# Mutating a helical minibinder against a DUF2267 domain protein

The target, a DUF2267 domain-containing protein from Solirubrobacterales: MSHTETPVLQRSVQSAEQWISETAEALGVEDRRYALRVLRAFLQTLRDRLSVEEAAQLASQLPELIRGFYYENWVPSRTPHHYHDAHGFLSEITQHARLGGPSEASSATAASFAVLRHHVSPGEIADVLAVMPPPVRELLERTAVDD

The starting binder, 63 residues long: MSEYEEFIRSVGGEASADFSPSAREFLISIVYDVALNHNLSKEEVIELGELFKEFFEKYVDDD

Structure prediction before any mutation:
């Protein structure tokens, strides 16, 4: 008689579903596919702004299935991407998530980072913010309060 | 590649047979990584493939 419930398998899916649900809630939408598309675009854009070591440190705090999306198509030899304004960051998210423009990308960024901050240690969040240029840091630290 | 690793990839391949090539490659990859990281039994690998197939059907836009 096989068991239908394996704790590690349940945890991998349940954790990803929790992140997706929180992202949808932060975006103010019901569309869970849209929420995951936004979240994975954000994580991949953030990953590409980090050095290999920084990206690996953040990855260690992600649930396994979310970490899978975070690592998808990663080209470490081309990181970190260097840009000094928010346009580059928002442009990458817009392109990867197929968003309508920078306003939507800004909302997507704020929502996704709020979810990330909720689950990742304060020390790791501080390390991530410390390597961001000020316009990108400001973008990440926007809250969903005004949305 | 070991027989166990070939089995894992086979399970991921069957689970994702109806997906686009990129989604299939990705699902095979994450089934493989999770199975190895946790030393899953063959039965658990089959369960994992079914769970991730269902997750992809619900949440993942197929390219």
């Amino acid at each position: 008689m096989s068991h239908t419930e394996t704790p590690v398998l349940q945890r991998s899916v349940q954790s990803a579903e929790q992140w997706i649900s929180e992202t949808a809630e932060a975006l103010g939408v019901e569309d869970r596919r849209y929420a995951l598309r936004v979240l994975r675009a954000f994580l991949q854009t953030l990953r590409d702004r980090l050095s290999v070591e920084e990206a690996a440190q953040l990855a260690s705090q992600l649930p396994e299935l979310i970490r899978g999306f975070y690592y998808e198509n990663w080209v470490p030899s081309r990181t970190p991407h260097h840009y000094h304004d928010a346009h580059g960051f928002l442009s990458e998210i817009t392109q990867h998530a197929r968003l309508g423009g920078p306003s939507e990308a800004s909302s997507a960024t704020a929502a996704s980072f709020a979810v990330l901050r909720h689950h990742v240690s304060p020390g790791e969040i501080a390390d991530v913010l410390a390597v961001m240029p000020p316009p990108v840091r400001e973008l990440l630290e926007r809250t969903a309060v005004d949305d | 590649m070991s027989e166990y690793e070939e089995f894992i990839r086979s399970v991921g391949g069957e689970a994702s047979a109806d997906f686009s090539p990129s989604a299939r490659e990705f699902l095979i990859s994450i089934v493989y990584d999770v199975a190895l990281n946790h030393n899953l039994s063959k039965e658990e690998v089959i369960e994992l493939g079914e769970l991730f197939k269902e997750f992809f059907e619900k949440y993942v836009d197929d390219d």

The site combined a hydrophobic patch on the target's helices, including L9, V13, I20, L65 and F69, with the charged residues E17, R33, R37 and E64. The binder met it with helices 2 and 3 and the loop that followed. Every structure and outcome here was computed, and none was measured. Each mutant was compared with the template, meaning the best design up to that point.

## V60Q

Binder V60, just past helix 3, lay against target F69 and made a backbone hydrogen bond to target R33. With glutamine there, predicted affinity fell sharply. The backbone bond survived, but the F69 contact vanished, as did the hydrogen bond from binder Y59 to target E17. A polar amide was probably a poor partner for the aromatic ring.

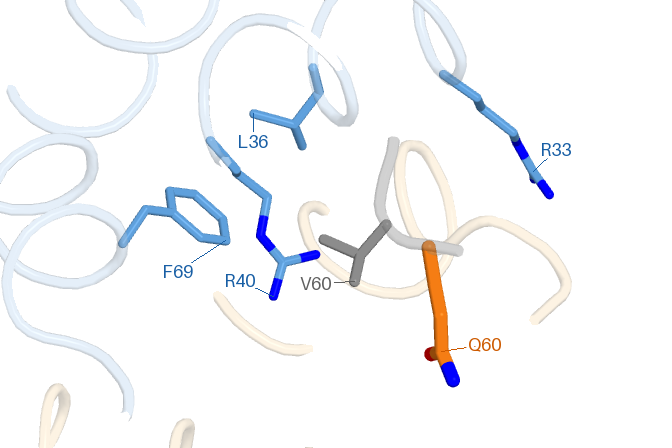
V60Q near target R33 and F69, with the old side chain gray, the new one orange and target residues blue. Here and below, any dashes link polar atoms that lie close in one sampled model; some don't hold up in repeat predictions, and the text doesn't count them.

## Y59R

Binder Y59, at the end of helix 3, hydrogen-bonded to target E17 and rested against I20 and R32. Arginine was strongly disfavored by the calculation. The mutant could not be placed reliably; plausibly it missed the ring and brought positive charge too near the target's arginines.

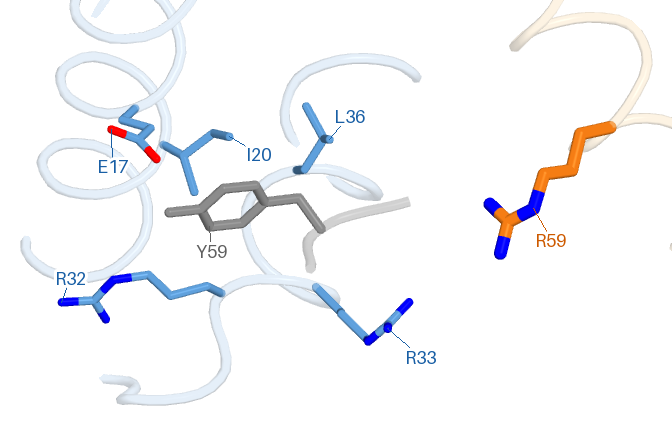
Y59R, laid onto the template's pose, near target E17, I20 and R32.

## F26L

Binder F26, in helix 2, touched target G68, F69 and E72. Leucine was predicted to be beneficial, and this mutant became the template. L26 kept F69 and E72, while binder I30 reached G68, binder F56 reached F69, and binder D63 paired with target R98. The smaller hydrophobic side chain may have let its neighbors settle closer.

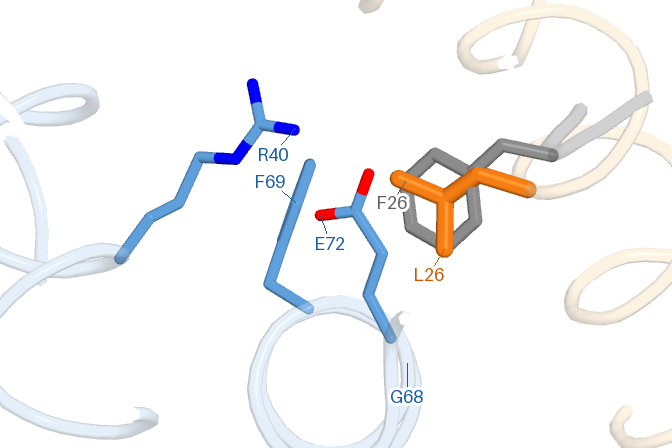
F26L beside target G68, F69 and E72.

## H38Q, E47S and F56Q

In the template, binder H38 touched target V8 and hydrogen-bonded to E64, while binder E47 and F56 met target L9 and F69, respectively. The triple mutant scored far below the template. Its binding mode was uncertain, and although trading an aromatic contact for an amide looked costly, no single mutation could be blamed.

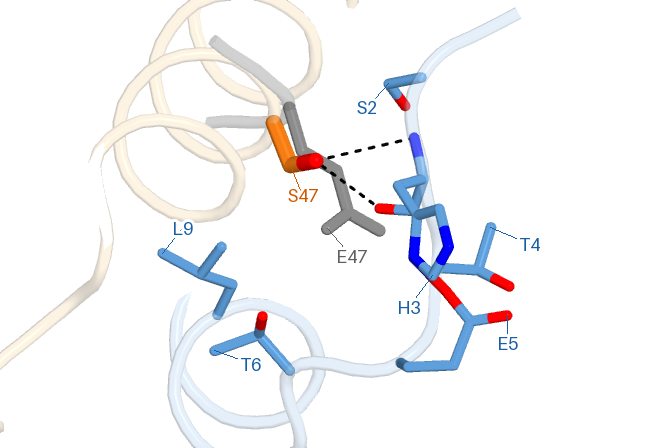
E47S near target H3, T6 and L9.

## I30V, L48I and F56K

These binder positions supplied hydrophobic contacts: I30 with target L65 and G68, L48 with L9, and F56 with F69. The predicted effect was strongly negative. No dependable complex emerged. Shortening one side chain, rebranching another and charging the third may together have spoiled the fit.

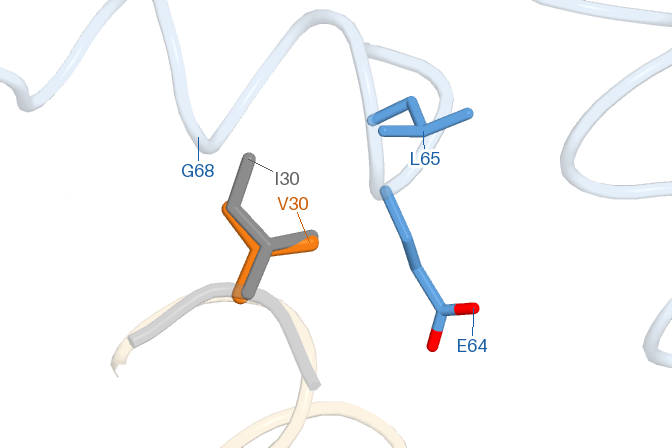
I30V, laid onto the template's pose, near target E64, L65 and G68.

## L40I, E54D and F56L

Binder L40, in the loop before helix 3, touched target L9; binder E54 had no lasting partner, and F56 met target F69. Predicted affinity dropped steeply. I40 only grazed L9, although L56 still reached F69. Binder F52 lost target V13, and the salt bridge to target R98 disappeared as another formed to R67. Keeping hydrophobic character apparently did not preserve the fit, though the mutations were not separated.

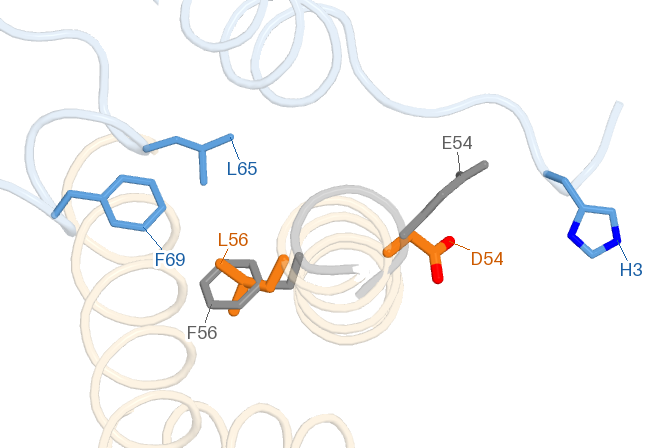
F56L and E54D, with target H3, L65 and F69.

## Y32F, V34T and E54D

Of these binder residues, only V34 in helix 2 consistently touched the target, at E64. The calculation favored this mutant, which became the template with all three mutations. T34 kept the E64 contact, and binder L40, E44 and F55 gained contacts with target V8, L9 and V13, respectively. Threonine's hydroxyl might suit an acidic neighbor, but no new hydrogen bond appeared, and the credit belonged to the set.

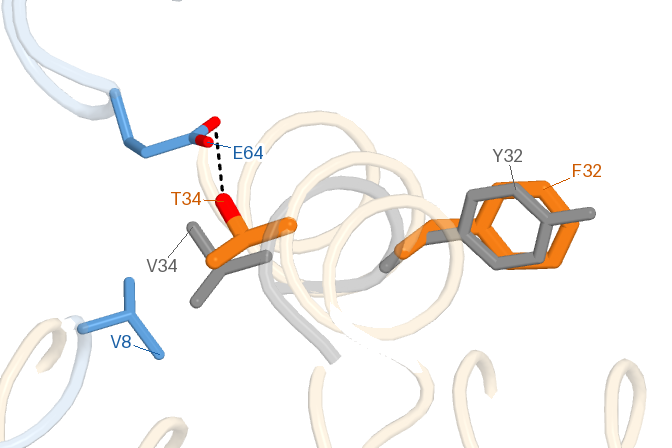
V34T and Y32F, with target V8 and E64.

## E14K

Binder E14, in helix 1, made no persistent contact with the target. Reversing its charge was predicted to be neutral, and the template stayed. Lysine found no partner either. The salt bridge from binder D61 to target R33 lapsed, suggesting that this particular pairing was dispensable.

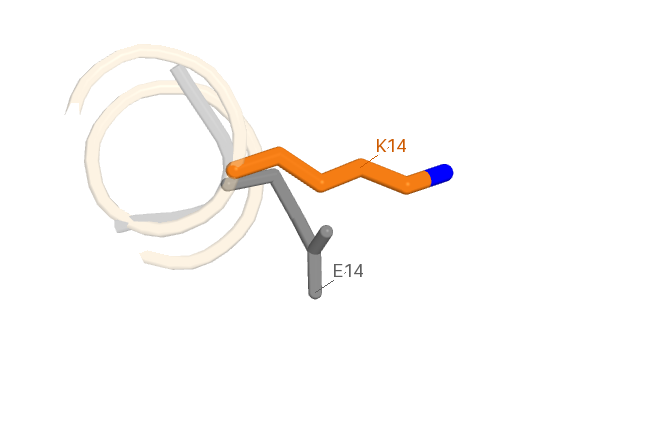
E14K, with no target residue close enough to draw.

## S22K

Binder S22, early in helix 2, also lacked a steady target partner. Predicted affinity fell with lysine. K22 remained out of contact, yet binder E44 lost target T6 and L9, and binder E47 came near the like-charged target E5. The contacts did not explain how the effect traveled so far.

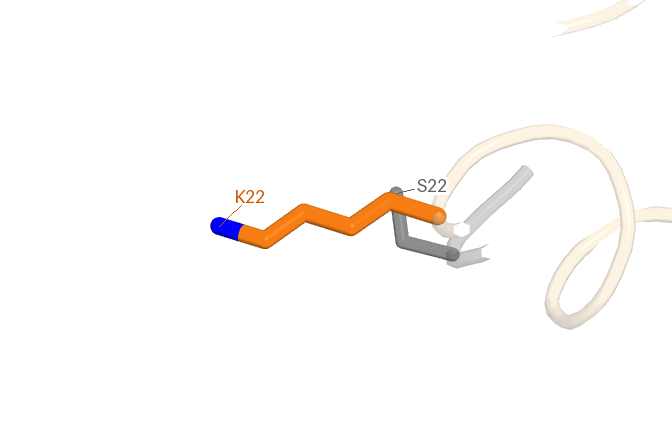
S22K, with no target residue near enough to be shown.

## E47I

Binder E47, in helix 3, lay against target M1, H3 and L9. The isoleucine mutant scored below the template. It kept M1 and L9 but lost H3, and binder E44 lost its hydrogen bond to target T6. Glutamate's long, polar side chain may have better suited the target's partly polar N-terminal segment.

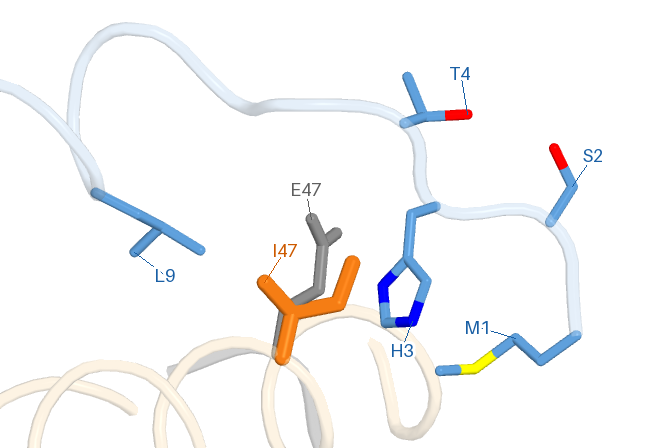
E47I beside target M1, H3 and L9.

## E43L, E44G and K58W

Binder E43 only brushed target H3, whereas E44 touched target H3, T6 and L9 and hydrogen-bonded to T6. Binder K58 formed a salt bridge with target E17 and a backbone bond to R33. Together, the mutations were predicted to be highly deleterious. L43 reached target M1, but G44 made only glancing contacts, and W58 kept just the backbone bond. Lost polar interactions and glycine's tendency to weaken helices could both have contributed.

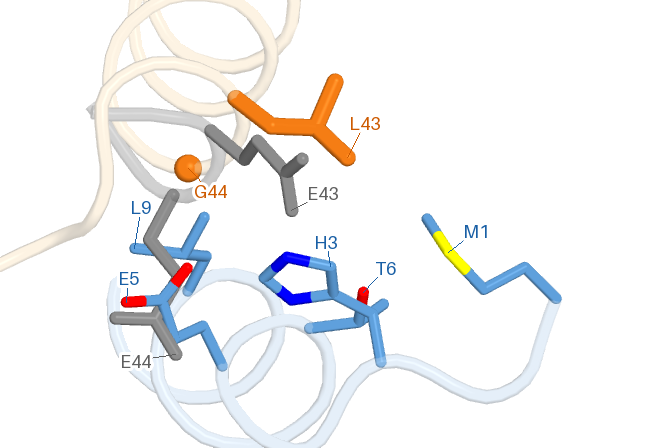
E44G and E43L near target M1, H3, T6 and L9.

## I30S

Binder I30, in helix 2, covered target L65 and G68. The calculation heavily disfavored serine. S30 scarcely reached either residue, and binder L26 picking up G68 did not compensate. A small polar side chain probably left this nonpolar surface poorly covered.

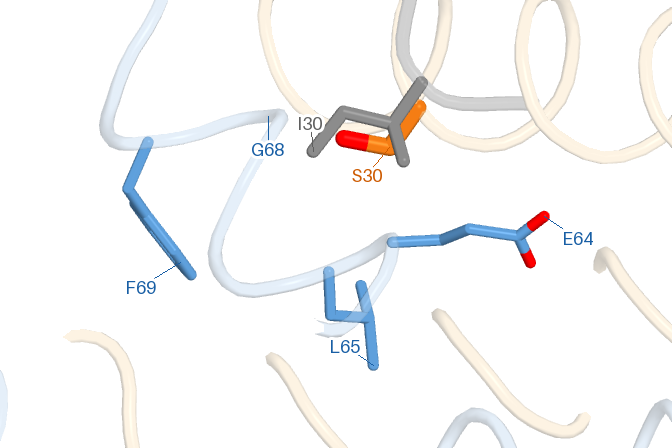
I30S facing target L65 and G68.

## E47L

This mutation again replaced the binder glutamate that touched target M1, H3 and L9. The predicted effect was negative. Leucine retained only L9, and the hydrogen bond from binder E44 to target T6 was lost again. As with isoleucine, added hydrophobicity seemed a poor exchange for glutamate's reach and polarity.

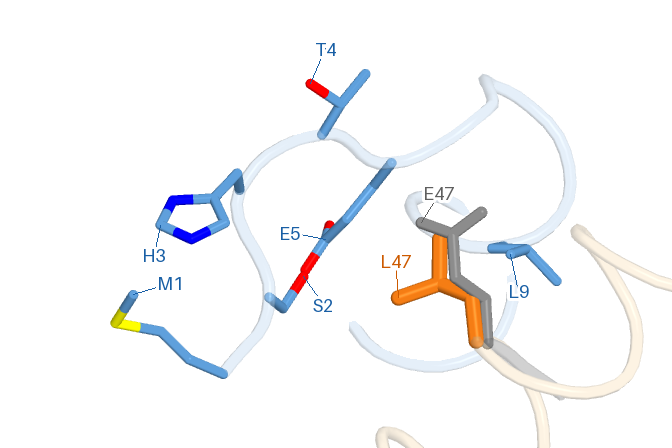
E47L beside target M1, H3 and L9.

## I30R, H38L and Y59V

Binder I30 covered target L65 and G68, while binder H38 and Y59 hydrogen-bonded to target E64 and E17, respectively. This mutant scored well below the template, by a wide margin. Its position on the target was unresolved. Charge on a hydrophobic patch and the removal of hydrogen-bonding groups were all plausible, unseparated causes.

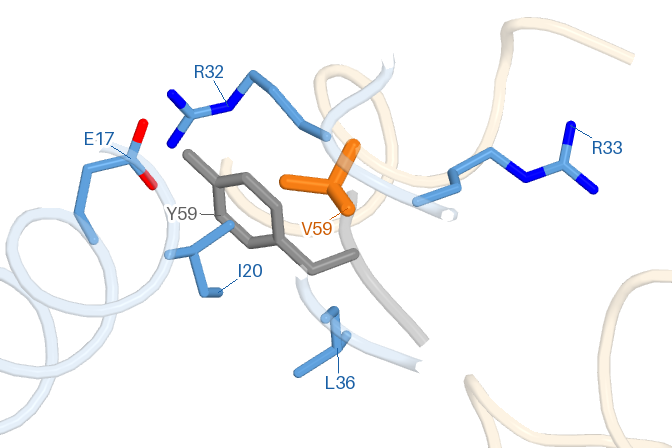
Y59V near target E17, I20 and R32.

## L51K

Binder L51, in helix 3, leaned on target L9. Predicted affinity held about steady with lysine, so the template was retained. K51 still touched L9, presumably using its hydrocarbon stem while leaving its charge in solvent.

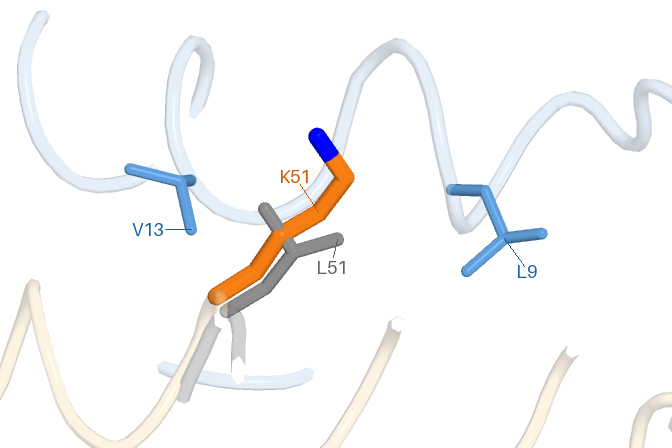
L51K beside target L9 and V13.

## S10A, I28V and L51K

Binder S10 in helix 1 and I28 in helix 2 had no regular target contacts, while L51 touched target L9. The combination was predicted to be strongly deleterious. K51 kept L9, but binder F55 lost target V13 and binder D61 lost its bridge to target R33. Since L51K alone had been neutral, the other mutations or the combination were implicated, perhaps through the binder's own packing.

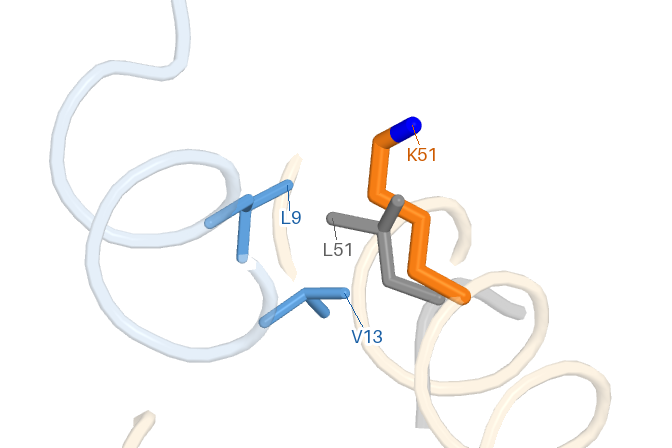
L51K in the triple mutant, with target L9 and V13.

## D61Y

Binder D61, in the final loop, formed salt bridges with target R33 and R37. Tyrosine lowered predicted affinity greatly. It rested against R33 but could make neither bridge. Losing the R33 bridge had been tolerated in E14K, so the likelier cost here was removing the negative charge from this basic patch altogether.

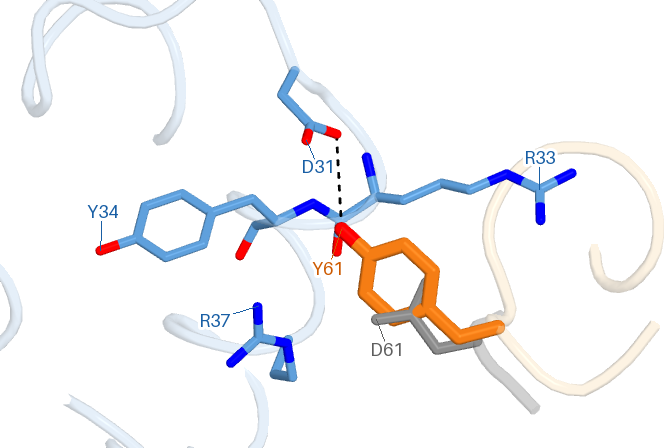
D61Y near target R33 and R37.

## R9V, E47I and L51K

Binder R9, in helix 1, had no stable target contact; binder E47 touched target M1, H3 and L9, and binder L51 shared that last contact. The predicted effect was neutral, leaving the template unchanged. I47 kept only target L9, while K51 touched it and formed a salt bridge with target E5. That bridge may have offset the penalty seen for E47I alone, although R9V could also have contributed.

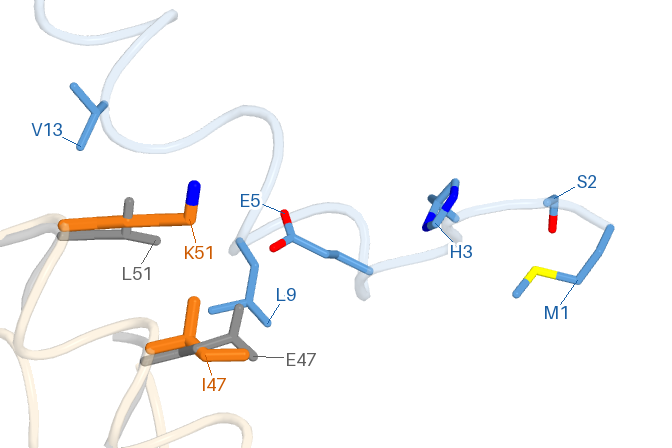
E47I and L51K near target M1, H3, E5 and L9.

## What the predictions favored

The best design carried F26L, Y32F, V34T and E54D. It scored above the starting binder, and its interface was modelled with confidence.

Its sequence: MSEYEEFIRSVGGEASADFSPSARELLISIVFDTALNHNLSKEEVIELGELFKDFFEKYVDDD

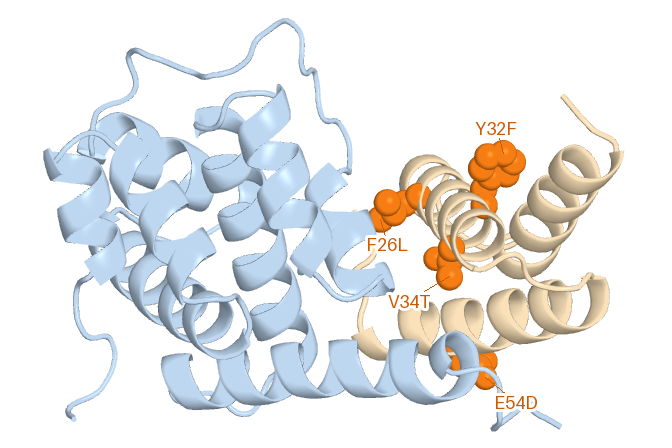
The final complex, with the target pale blue, the binder pale orange and side chains that differ from the start as orange spheres.

The predictions favored hydrophobic coverage of target L65, G68 and F69: leucine over phenylalanine at binder position 26, isoleucine at 30 and valine at 60. Binder L48, F52, F55 and F56 extended that surface across target L9, V13, I20 and F69, though none was mutated alone. Position 51 accepted either leucine or lysine.

Around this core, the calculations favored specific polar partners: binder Y59 for target E17, D61 for the target's R33 and R37, and E47 along its N-terminal segment. Binder H38, E44 and K58 made further polar interactions, and T34 sat against target E64, but these were changed only in combinations.

The changes to avoid, by these predictions, were serine at binder position 30, glutamine at 60, arginine at 59, an aromatic ring replacing the acid at 61, and a lone hydrophobic substitution at 47. Even positions outside the interface called for care, since lysine was tolerated at binder position 14 but disfavored at 22.